Biochemist: The target is a protein from Nitrosopumilaceae annotated as a lyase, or possibly one domain of it, and the binder is an antibody Fv.

Target sequence: MNGFLFLISLLVLSTGIAYAQPLDQIHSQITSNDDISAVIQLDWNYDELVKKYEIGCVSCIPNTSYFSTETSFNLKNVTAFPNSSYAMLYIIAYDSNDEIIDAKQILVDIKS

Starting Fv: VH: EVQLVESGGGLVQPGGSLKLSCAASGFTFSDYYMHWVRQASGKGLEWVGRINSEDSESATAYAASMRGRLTISRDDSKNTAFLQMNSLKSDDTAMYYCVIDTESNQKQWGQGTLVTVSS VL: DIVMTQSPLSLSVTPGEPASISCRSSQSVFLNLQFGYHEWYLQKPGQSPQPLIYLFGRLASGVPDRFSGSGSGTDFTLKIIRVEAEDAGTYYCMQSGFGRLTFGQGTRLEIK

Backbone model:
């Protein structure tokens, strides 16, 4: 009997510790910026359960979104909300059944 | 003024097909997502899917329950979005709305078009 | 999937009494008065859904100030401080923060 594997399984169940989600750690960096729009590099961790990602900008005009299988994305022409310095991005992680297993919004100050 | 007008609903037999239209005016149509939302009589609101702006190559996304049966498209020269429905079933009977975000982040809804799937 | 869960699904209220409807999102949604991606709709029989609250807590045009929205992260509440007969109908919460529209199941409000 492998007591180590038993203890790991019991500890997870008994403590209620949630498993790490695919998008728990997203890094964003503005790589180009003028007063109107920005280019934002996004990076996150690999997760073997994820088949594909959706990356979008809900503050942008036009609204944009893209699909990718990579764990990084260079989002161009990012614009802030009207009368705001903030842009709102999102990433969705899909599993092999095209079910959503994680989603995160990313708020970026593009005028600072 | 933003306006959205759905059309193309009607009575169709099970297994049949129908194409709905959403004519848009009063904004730069090519800049925005267009969403389809449906509601069966006495039931809740259900997101069907969306079509992205032209700058996102007009990519589409669908609710998991709709995948494979429905196709959303757009013709930006006519400010019109479409919902093609194939292999229709009786539980596809619903009012179908088109919905768009505006710059104020307030959604605009059409008045809807009724689809009835009945033998 | 991103799931919005409303509670209660049905509510019967005496005129002049308060009402409260809860909505929970399976994913966190940013909330403030500049960029909130949570909305409330009222649908009366035979009508399209009508906006009630947008941008988390802003009242739609023509909506009386006895309505208010509040919440944080995943938990949102619609309050009516004094219910009137014209408030009868079905209330839906909705999120739009991920390039998709996701609705709660609806709460039917009846007036005693």
């Amino acid at each position: 009997m492998n007591g180590f594997l038993f203890l790991i399984s019991l500890l997870v169940l008994s403590t209620g510790i949630a498993y790490a989600q695919p998008l728990d750690q997203i890094h964003s960096q503005i790589t180009s910026n003028d007063d109107i729009s920005a280019v934002i590099q996004l990076d996150w961790n690999y997760d073997e359960l994820v088949k594909k990602y959706e990356i979008g900008c809900v503050s942008c005009i036009p609204n944009t979104s893209y699909f990718s299988t990579e764990t990084s994305f260079n989002l161009k022409n990012v614009t802030a909300f009207p009368n705001s310095s903030y842009a709102m991005l999102y990433i969705i992680a899909y599993d092999s059944n095209d079910e959503i297993i994680d989603a995160k919004q990313i708020l970026v100050d593009i005028k600072s | 003024e933003v306006q959205l007008v759905e059309s193309g609903g009607g009575l169709v037999q099970p297994g049949g097909s129908l194409k709905l239209s959403c004519a848009a005016s009063g904004f730069t149509f090519s800049d925005y997502y267009m969403h389809w939302v449906r509601q069966a009589s006495g039931k809740g609101l259900e997101w069907v899917g969306r079509i992205n702006s032209e700058d996102s190559e007009s990519a589409t996304a669908y609710a998991a329950s709709m995948r494979g049966r429905l196709t959303i498209s757009r013709d930006d020269s006519k400010n019109t979005a479409f919902l093609q429905m194939n292999s229709l079933k009786s539980d596809d009977t619903a009012m179908y709305y088109c919905v768009i975000d505006t710059e104020s982040n307030q959604k605009q809804w059409g008045q809807g078009t009724l689809v009835t799937v009945s033998s | 999937d991103i799931v919005m869960t409303q509670s209660p699904l049905s509510l019967s209220v005496t005129p002049g009494e308060p009402a409260s409807i809860s909505c929970r999102s399976s994913q966190s949604v940013f909330l403030n008065l500049q960029f909130g991606y949570h909305e409330w709709y009222l649908q009366k029989p035979g009508q399209s859904p009508q906006p009630l609250i947008y941008l988390f807590g802003r009242l739609a045009s023509g909506v009386p100030d006895r309505f208010s929205g509040s919440g944080s992260g995943t938990d949102f509440t619609l309050k009516i401080i004094r219910v009137e007969a014209e408030d009868a109908g079905t209330y839906y919460c909705m999120q739009s923060g991920f390039g998709r529209l996701t609705f709660g199941q609806g709460t039917r409000l009846e007036i005693k």

Where does the antibody sit?

Structural biologist: Across several target strands, including T64 to F67 and D102 to L107, and nearby loops bearing V58, P62 and F81. The structures and binding effects here are all computed, not measured. Numbering is sequential along each chain, including the heavy chain (HC) and light chain (LC).

Biochemist: What does HC E to Q at position 103 do?

Structural biologist: Predicted binding is essentially unchanged, so the starting design remains the current lead. In CDR-H3, the glutamate only grazes target I61, and the glutamine grazes I61 and P82. Its charge seems to matter little, and a new salt bridge between HC R67 and target E99 brings no net benefit.

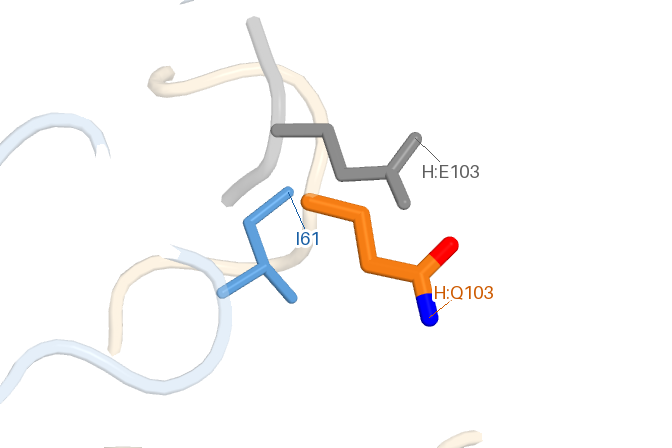
HC E to Q at position 103 near target I61, with the old side chain gray, the new one orange and target residues blue. Dashes in these pictures mark polar contacts in a single prediction; a bond that most other predictions lack is treated as absent in the text.

Biochemist: And HC Y to M at position 33?

Structural biologist: This variant outperforms in silico and becomes the current lead. The CDR-H1 tyrosine rests against target N63 and T64 and hydrogen-bonds to the T64 backbone, while methionine keeps only the N63 contact. However, HC E57 and S58 now meet target Y66 and F67. A flexible, nonpolar side chain may let the neighboring loop settle against that strand.

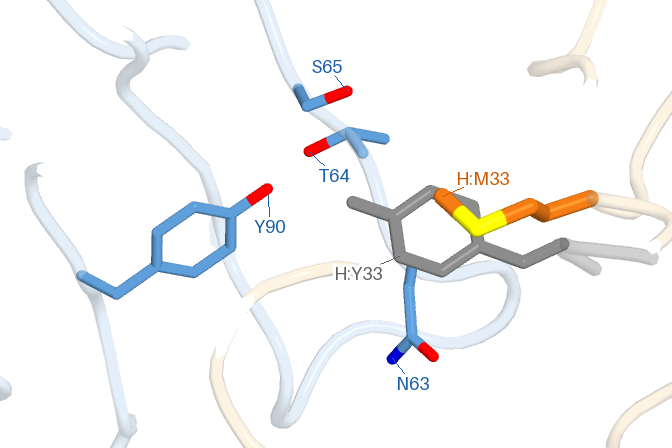
HC Y to M at position 33, with target N63, T64, S65 and Y90.

Biochemist: What about HC R to N at position 50, with LC F to Y at position 98 and LC G to Y at position 99?

Structural biologist: That is a large predicted loss, and the variant is dropped. In the current lead, HC R50 in CDR-H2 forms a salt bridge with target E54 and a hydrogen bond to S65. In CDR-L3, LC F98 lies against target Y90, I92 and A103 to Q105, and LC G99 skims V58 and Y90. The variant has no reliable placement, so its contacts are unknown. Lost charge pairing or added bulk could be responsible, but the mutations cannot be separated here.

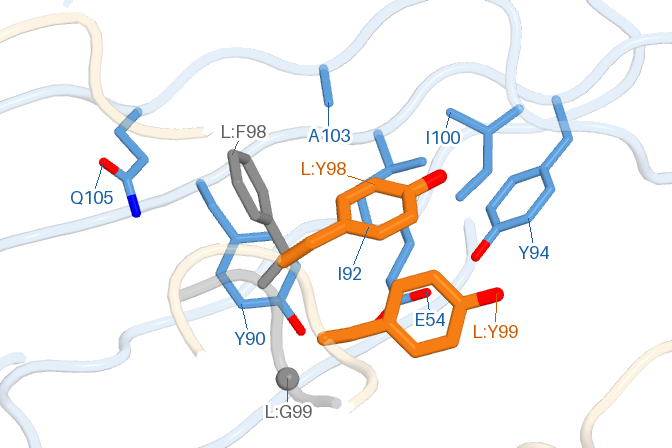
LC F to Y at position 98 and G to Y at position 99, overlaid on the earlier pose, with target residues including Y90, I92, A103 and Q105.

Biochemist: How about HC M to F at position 33, HC E to D at position 103 and LC V to L at position 29?

Structural biologist: Together they give a better predicted binder, and all are carried forward. HC F33 extends the methionine's contact from target N63 to T64 and S65, and HC D31 and S53 gain hydrogen bonds to N63. HC D103 has no persistent contact in this model, and LC L29 in CDR-L1 brushes target Q105 just as valine does. A flat ring covering the strand is a plausible explanation, though no single mutation can take the credit.

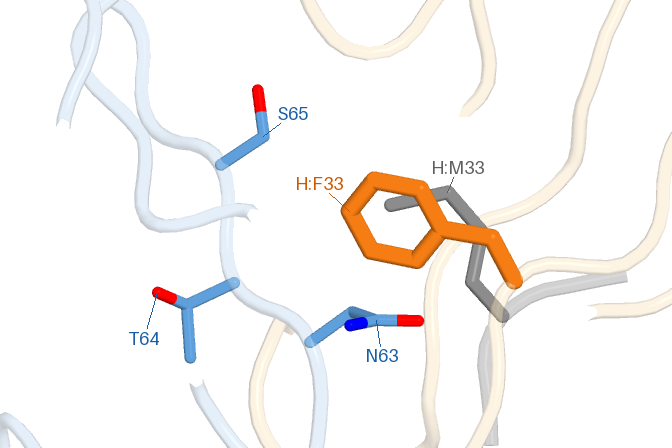
HC M to F at position 33, with target N63, T64 and S65.

Biochemist: What happens with HC D to I at position 101?

Structural biologist: It is predicted to stabilize the complex and joins the current lead. Either side chain at this CDR-H3 position only skims target N63, so direct contact does not explain the gain. Elsewhere, HC Y32 meets target P62, HC A59 meets F67 and HC R67 bonds to the D98 backbone, while the recent hydrogen bonds to N63 disappear. Replacing a charge with a nonpolar group may change how the loops sit.

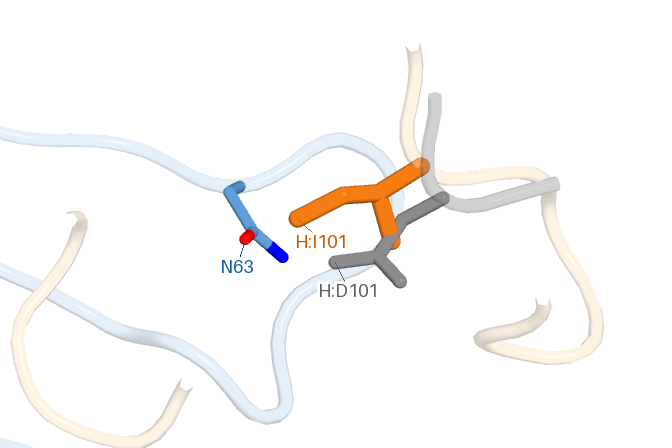
HC D to I at position 101, with target N63.

Biochemist: And LC G to Y at position 99 on its own?

Structural biologist: It underperforms in silico, so glycine stays. Where glycine hardly reaches the target, tyrosine presses against C57, V58, N63, S65 and Y90, with hydrogen bonds to N63 and the C57 backbone. But HC Y32 loses target P62, LC Q27 loses A103 and LC R58 loses F81. The ring may make its own contacts at the expense of the wider fit.

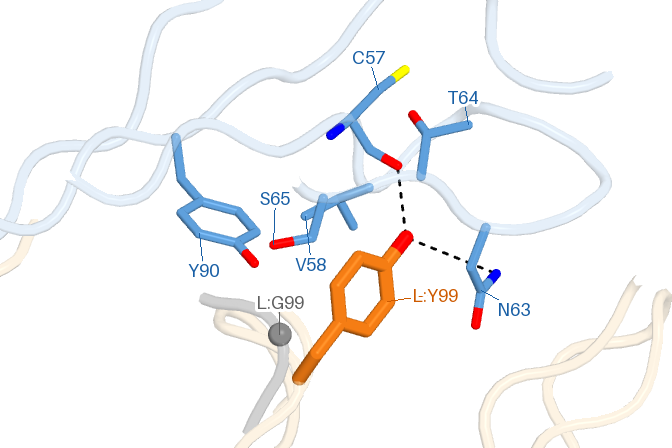
LC G to Y at position 99, with target C57, V58, N63, T64, S65 and Y90.

Biochemist: What does LC F to M at position 30 do?

Structural biologist: The prediction is about level, and the current lead stands. Both residues at this CDR-L1 position contact target M88, Q105 and L107 and hydrogen-bond to Q105 through their backbone. Methionine also reaches I106. An aromatic ring appears unnecessary here.

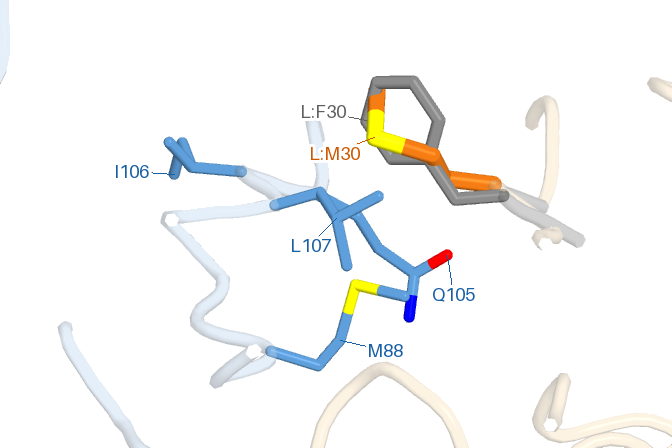
LC F to M at position 30, with target M88, Q105, I106 and L107.

Biochemist: And LC Y to M at position 37?

Structural biologist: That makes a poorer predicted binder and is set aside. This CDR-L1 tyrosine sits against target V58 and M88 and hydrogen-bonds to the V58 backbone. Methionine keeps V58 and picks up F81, but loses M88 and the hydrogen bond. The spot probably suits a ring with a polar tip.

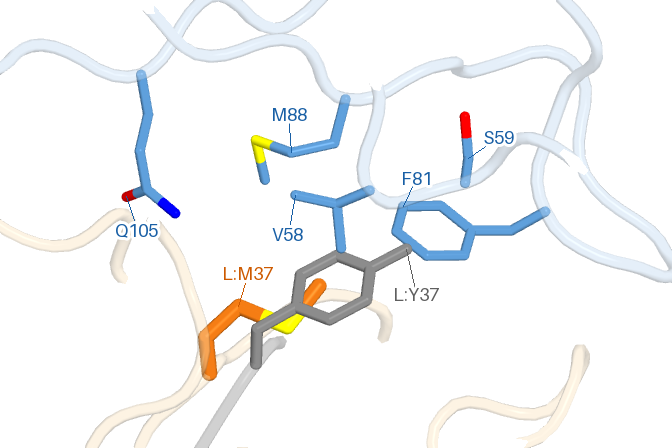
LC Y to M at position 37, with target V58, S59, F81, M88 and Q105.

Biochemist: How does HC Y to I at position 32 fare?

Structural biologist: It is predicted to destabilize the complex, so tyrosine stays. The CDR-H1 ring lies against target P62, whereas isoleucine makes no lasting target contact. Aromatic rings pair well with proline, and the shorter, branched side chain probably cannot reach.

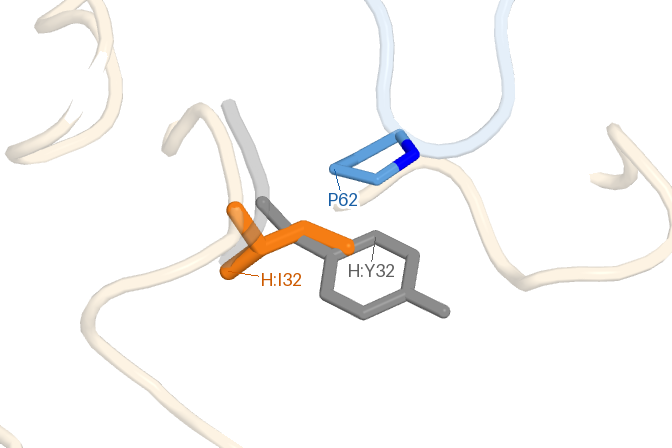
HC Y to I at position 32, with target P62.

Biochemist: What about HC Y to K at position 32, HC R to K at position 50 and LC L to F at position 29?

Structural biologist: The combination is a predicted loss and is not kept. HC K32 gives up target P62, as isoleucine does. HC K50 preserves the salt bridge to target E54 but lacks arginine's hydrogen bond to S65. LC F29 only grazes target A103 and Q105, while its neighbor LC F30 loses M88. Any of these could contribute.

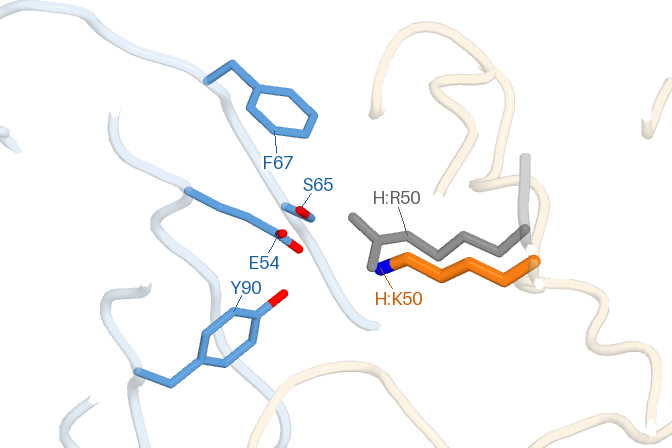
HC R to K at position 50, with target E54, S65, F67 and Y90.

Biochemist: And LC F to E at position 30?

Structural biologist: There is no appreciable predicted change, and phenylalanine is retained. Glutamate loses target L107 but still contacts M88 and Q105, and its backbone still bonds to Q105. With aromatic, flexible nonpolar and acidic residues faring alike, that shared backbone bond may matter more than the side chain.

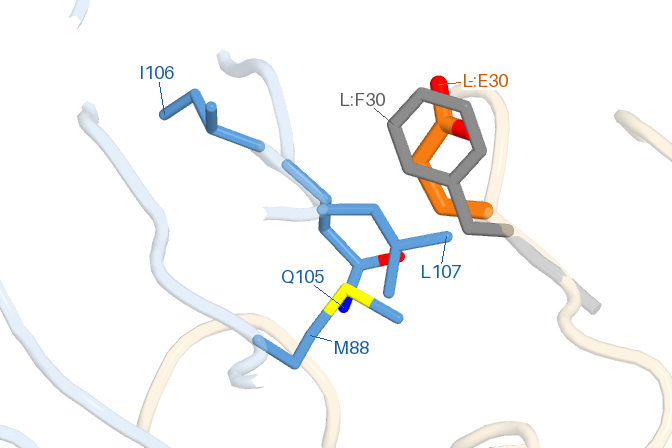
LC F to E at position 30, with target M88, Q105, I106 and L107.

Biochemist: What comes of LC G to W at position 99?

Structural biologist: This variant underperforms the current lead in silico and is discarded. Unlike glycine, tryptophan lies firmly against target C57, V58, N63 and Y90, and it bonds to the backbones of C57 and T64. As with tyrosine, HC Y32 loses target P62 and LC R58 loses F81. LC Y37 also loses its hydrogen bond to V58. Both large rings seem to unsettle the surrounding interface.

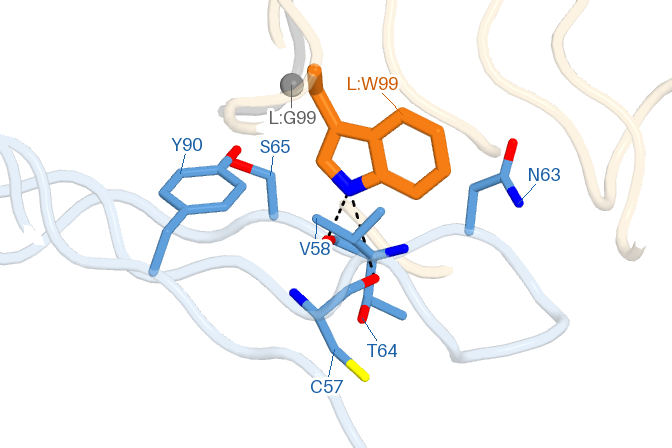
LC G to W at position 99, with target C57, V58, N63, T64, S65 and Y90.

Biochemist: And LC G to A at position 97?

Structural biologist: Alanine gives a poorer predicted binder, so glycine remains. The backbone of this CDR-L3 glycine hydrogen-bonds to target Q105. Alanine loses that bond and merely brushes V58, Y90 and Q105, while LC F30 loses its packing against M88 and Q105. The loop may need glycine's small size or backbone freedom.

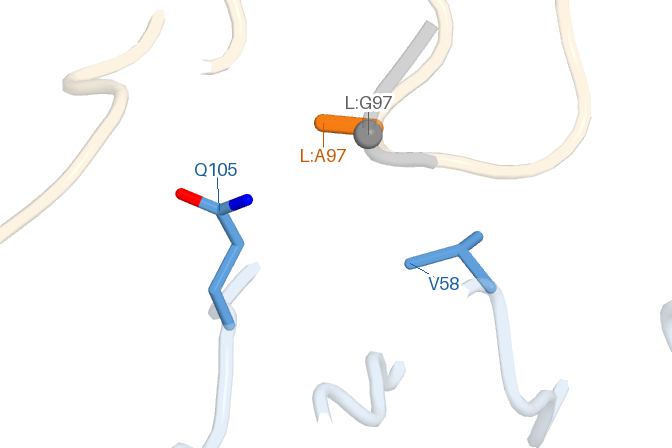
LC G to A at position 97, with target V58 and Q105.

Biochemist: What about HC D to Q at position 103?

Structural biologist: A predicted loss, which leaves the current lead in place. In that design, aspartate now rests against target I61. Glutamine keeps I61, adds P82 and bonds to the A80 backbone, but HC Y32 loses target P62, HC N52 loses its bond to S65 and HC A59 loses F67. Glutamine is neutral against glutamate in the starting design, so the cost may reflect aspartate's shorter length or the changed surroundings more than charge.

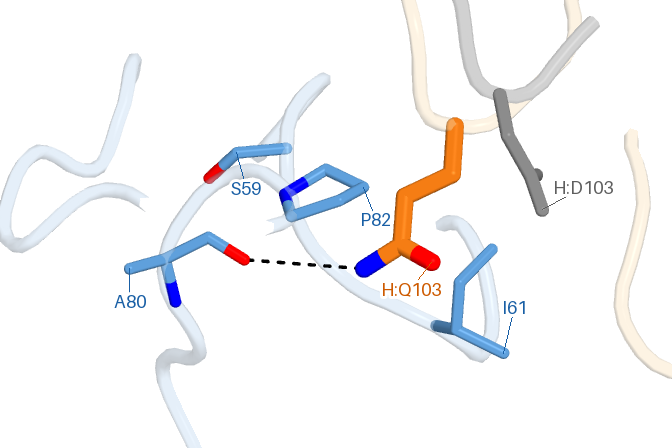
HC D to Q at position 103, with the earlier binder overlaid on the new pose, beside target S59, I61, A80 and P82.

Biochemist: Which design is best overall?

Structural biologist: The one carrying HC Y to F at position 33, D to I at position 101 and E to D at position 103, plus LC V to L at position 29. It far outperforms the starting design in silico, with a confidently modelled interface.

Final Fv: VH: EVQLVESGGGLVQPGGSLKLSCAASGFTFSDYFMHWVRQASGKGLEWVGRINSEDSESATAYAASMRGRLTISRDDSKNTAFLQMNSLKSDDTAMYYCVIITDSNQKQWGQGTLVTVSS VL: DIVMTQSPLSLSVTPGEPASISCRSSQSLFLNLQFGYHEWYLQKPGQSPQPLIYLFGRLASGVPDRFSGSGSGTDFTLKIIRVEAEDAGTYYCMQSGFGRLTFGQGTRLEIK

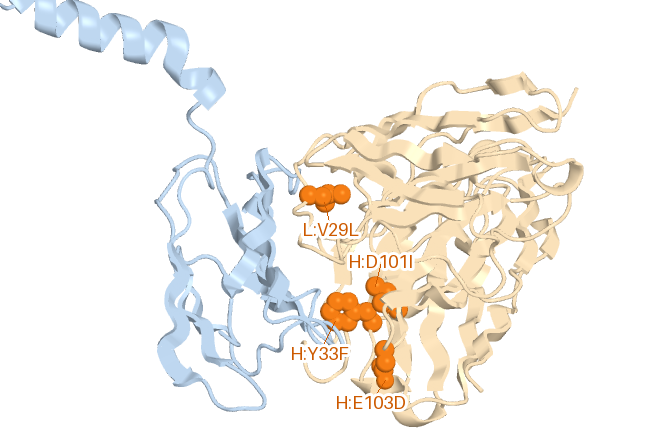
The final complex, with the target pale blue, the binder pale orange and side chains that differ from the start as orange spheres.

Biochemist: So what does this target want from a binder?

Structural biologist: On the HC, the predictions favor an aromatic ring at 32 against target P62 and a nonpolar side chain at 33 along N63 to S65. Isoleucine is preferred to aspartate at 101, and aspartate to glutamine at 103. HC R50 links target E54 and S65, though it is never changed alone.

On the LC, they favor tyrosine at 37 against target V58 and M88, glycine at 97 bonding to Q105, and glycine at 99. LC F98 covers the patch around target Y90 and I92, although its own contribution is not isolated. LC position 30 accepts varied side chains while its backbone holds Q105.

The predictions argue against removing the tyrosines at HC 32 and LC 37, adding even a methyl group at LC 97, or placing large rings at LC 99, where new local contacts come with losses across the interface.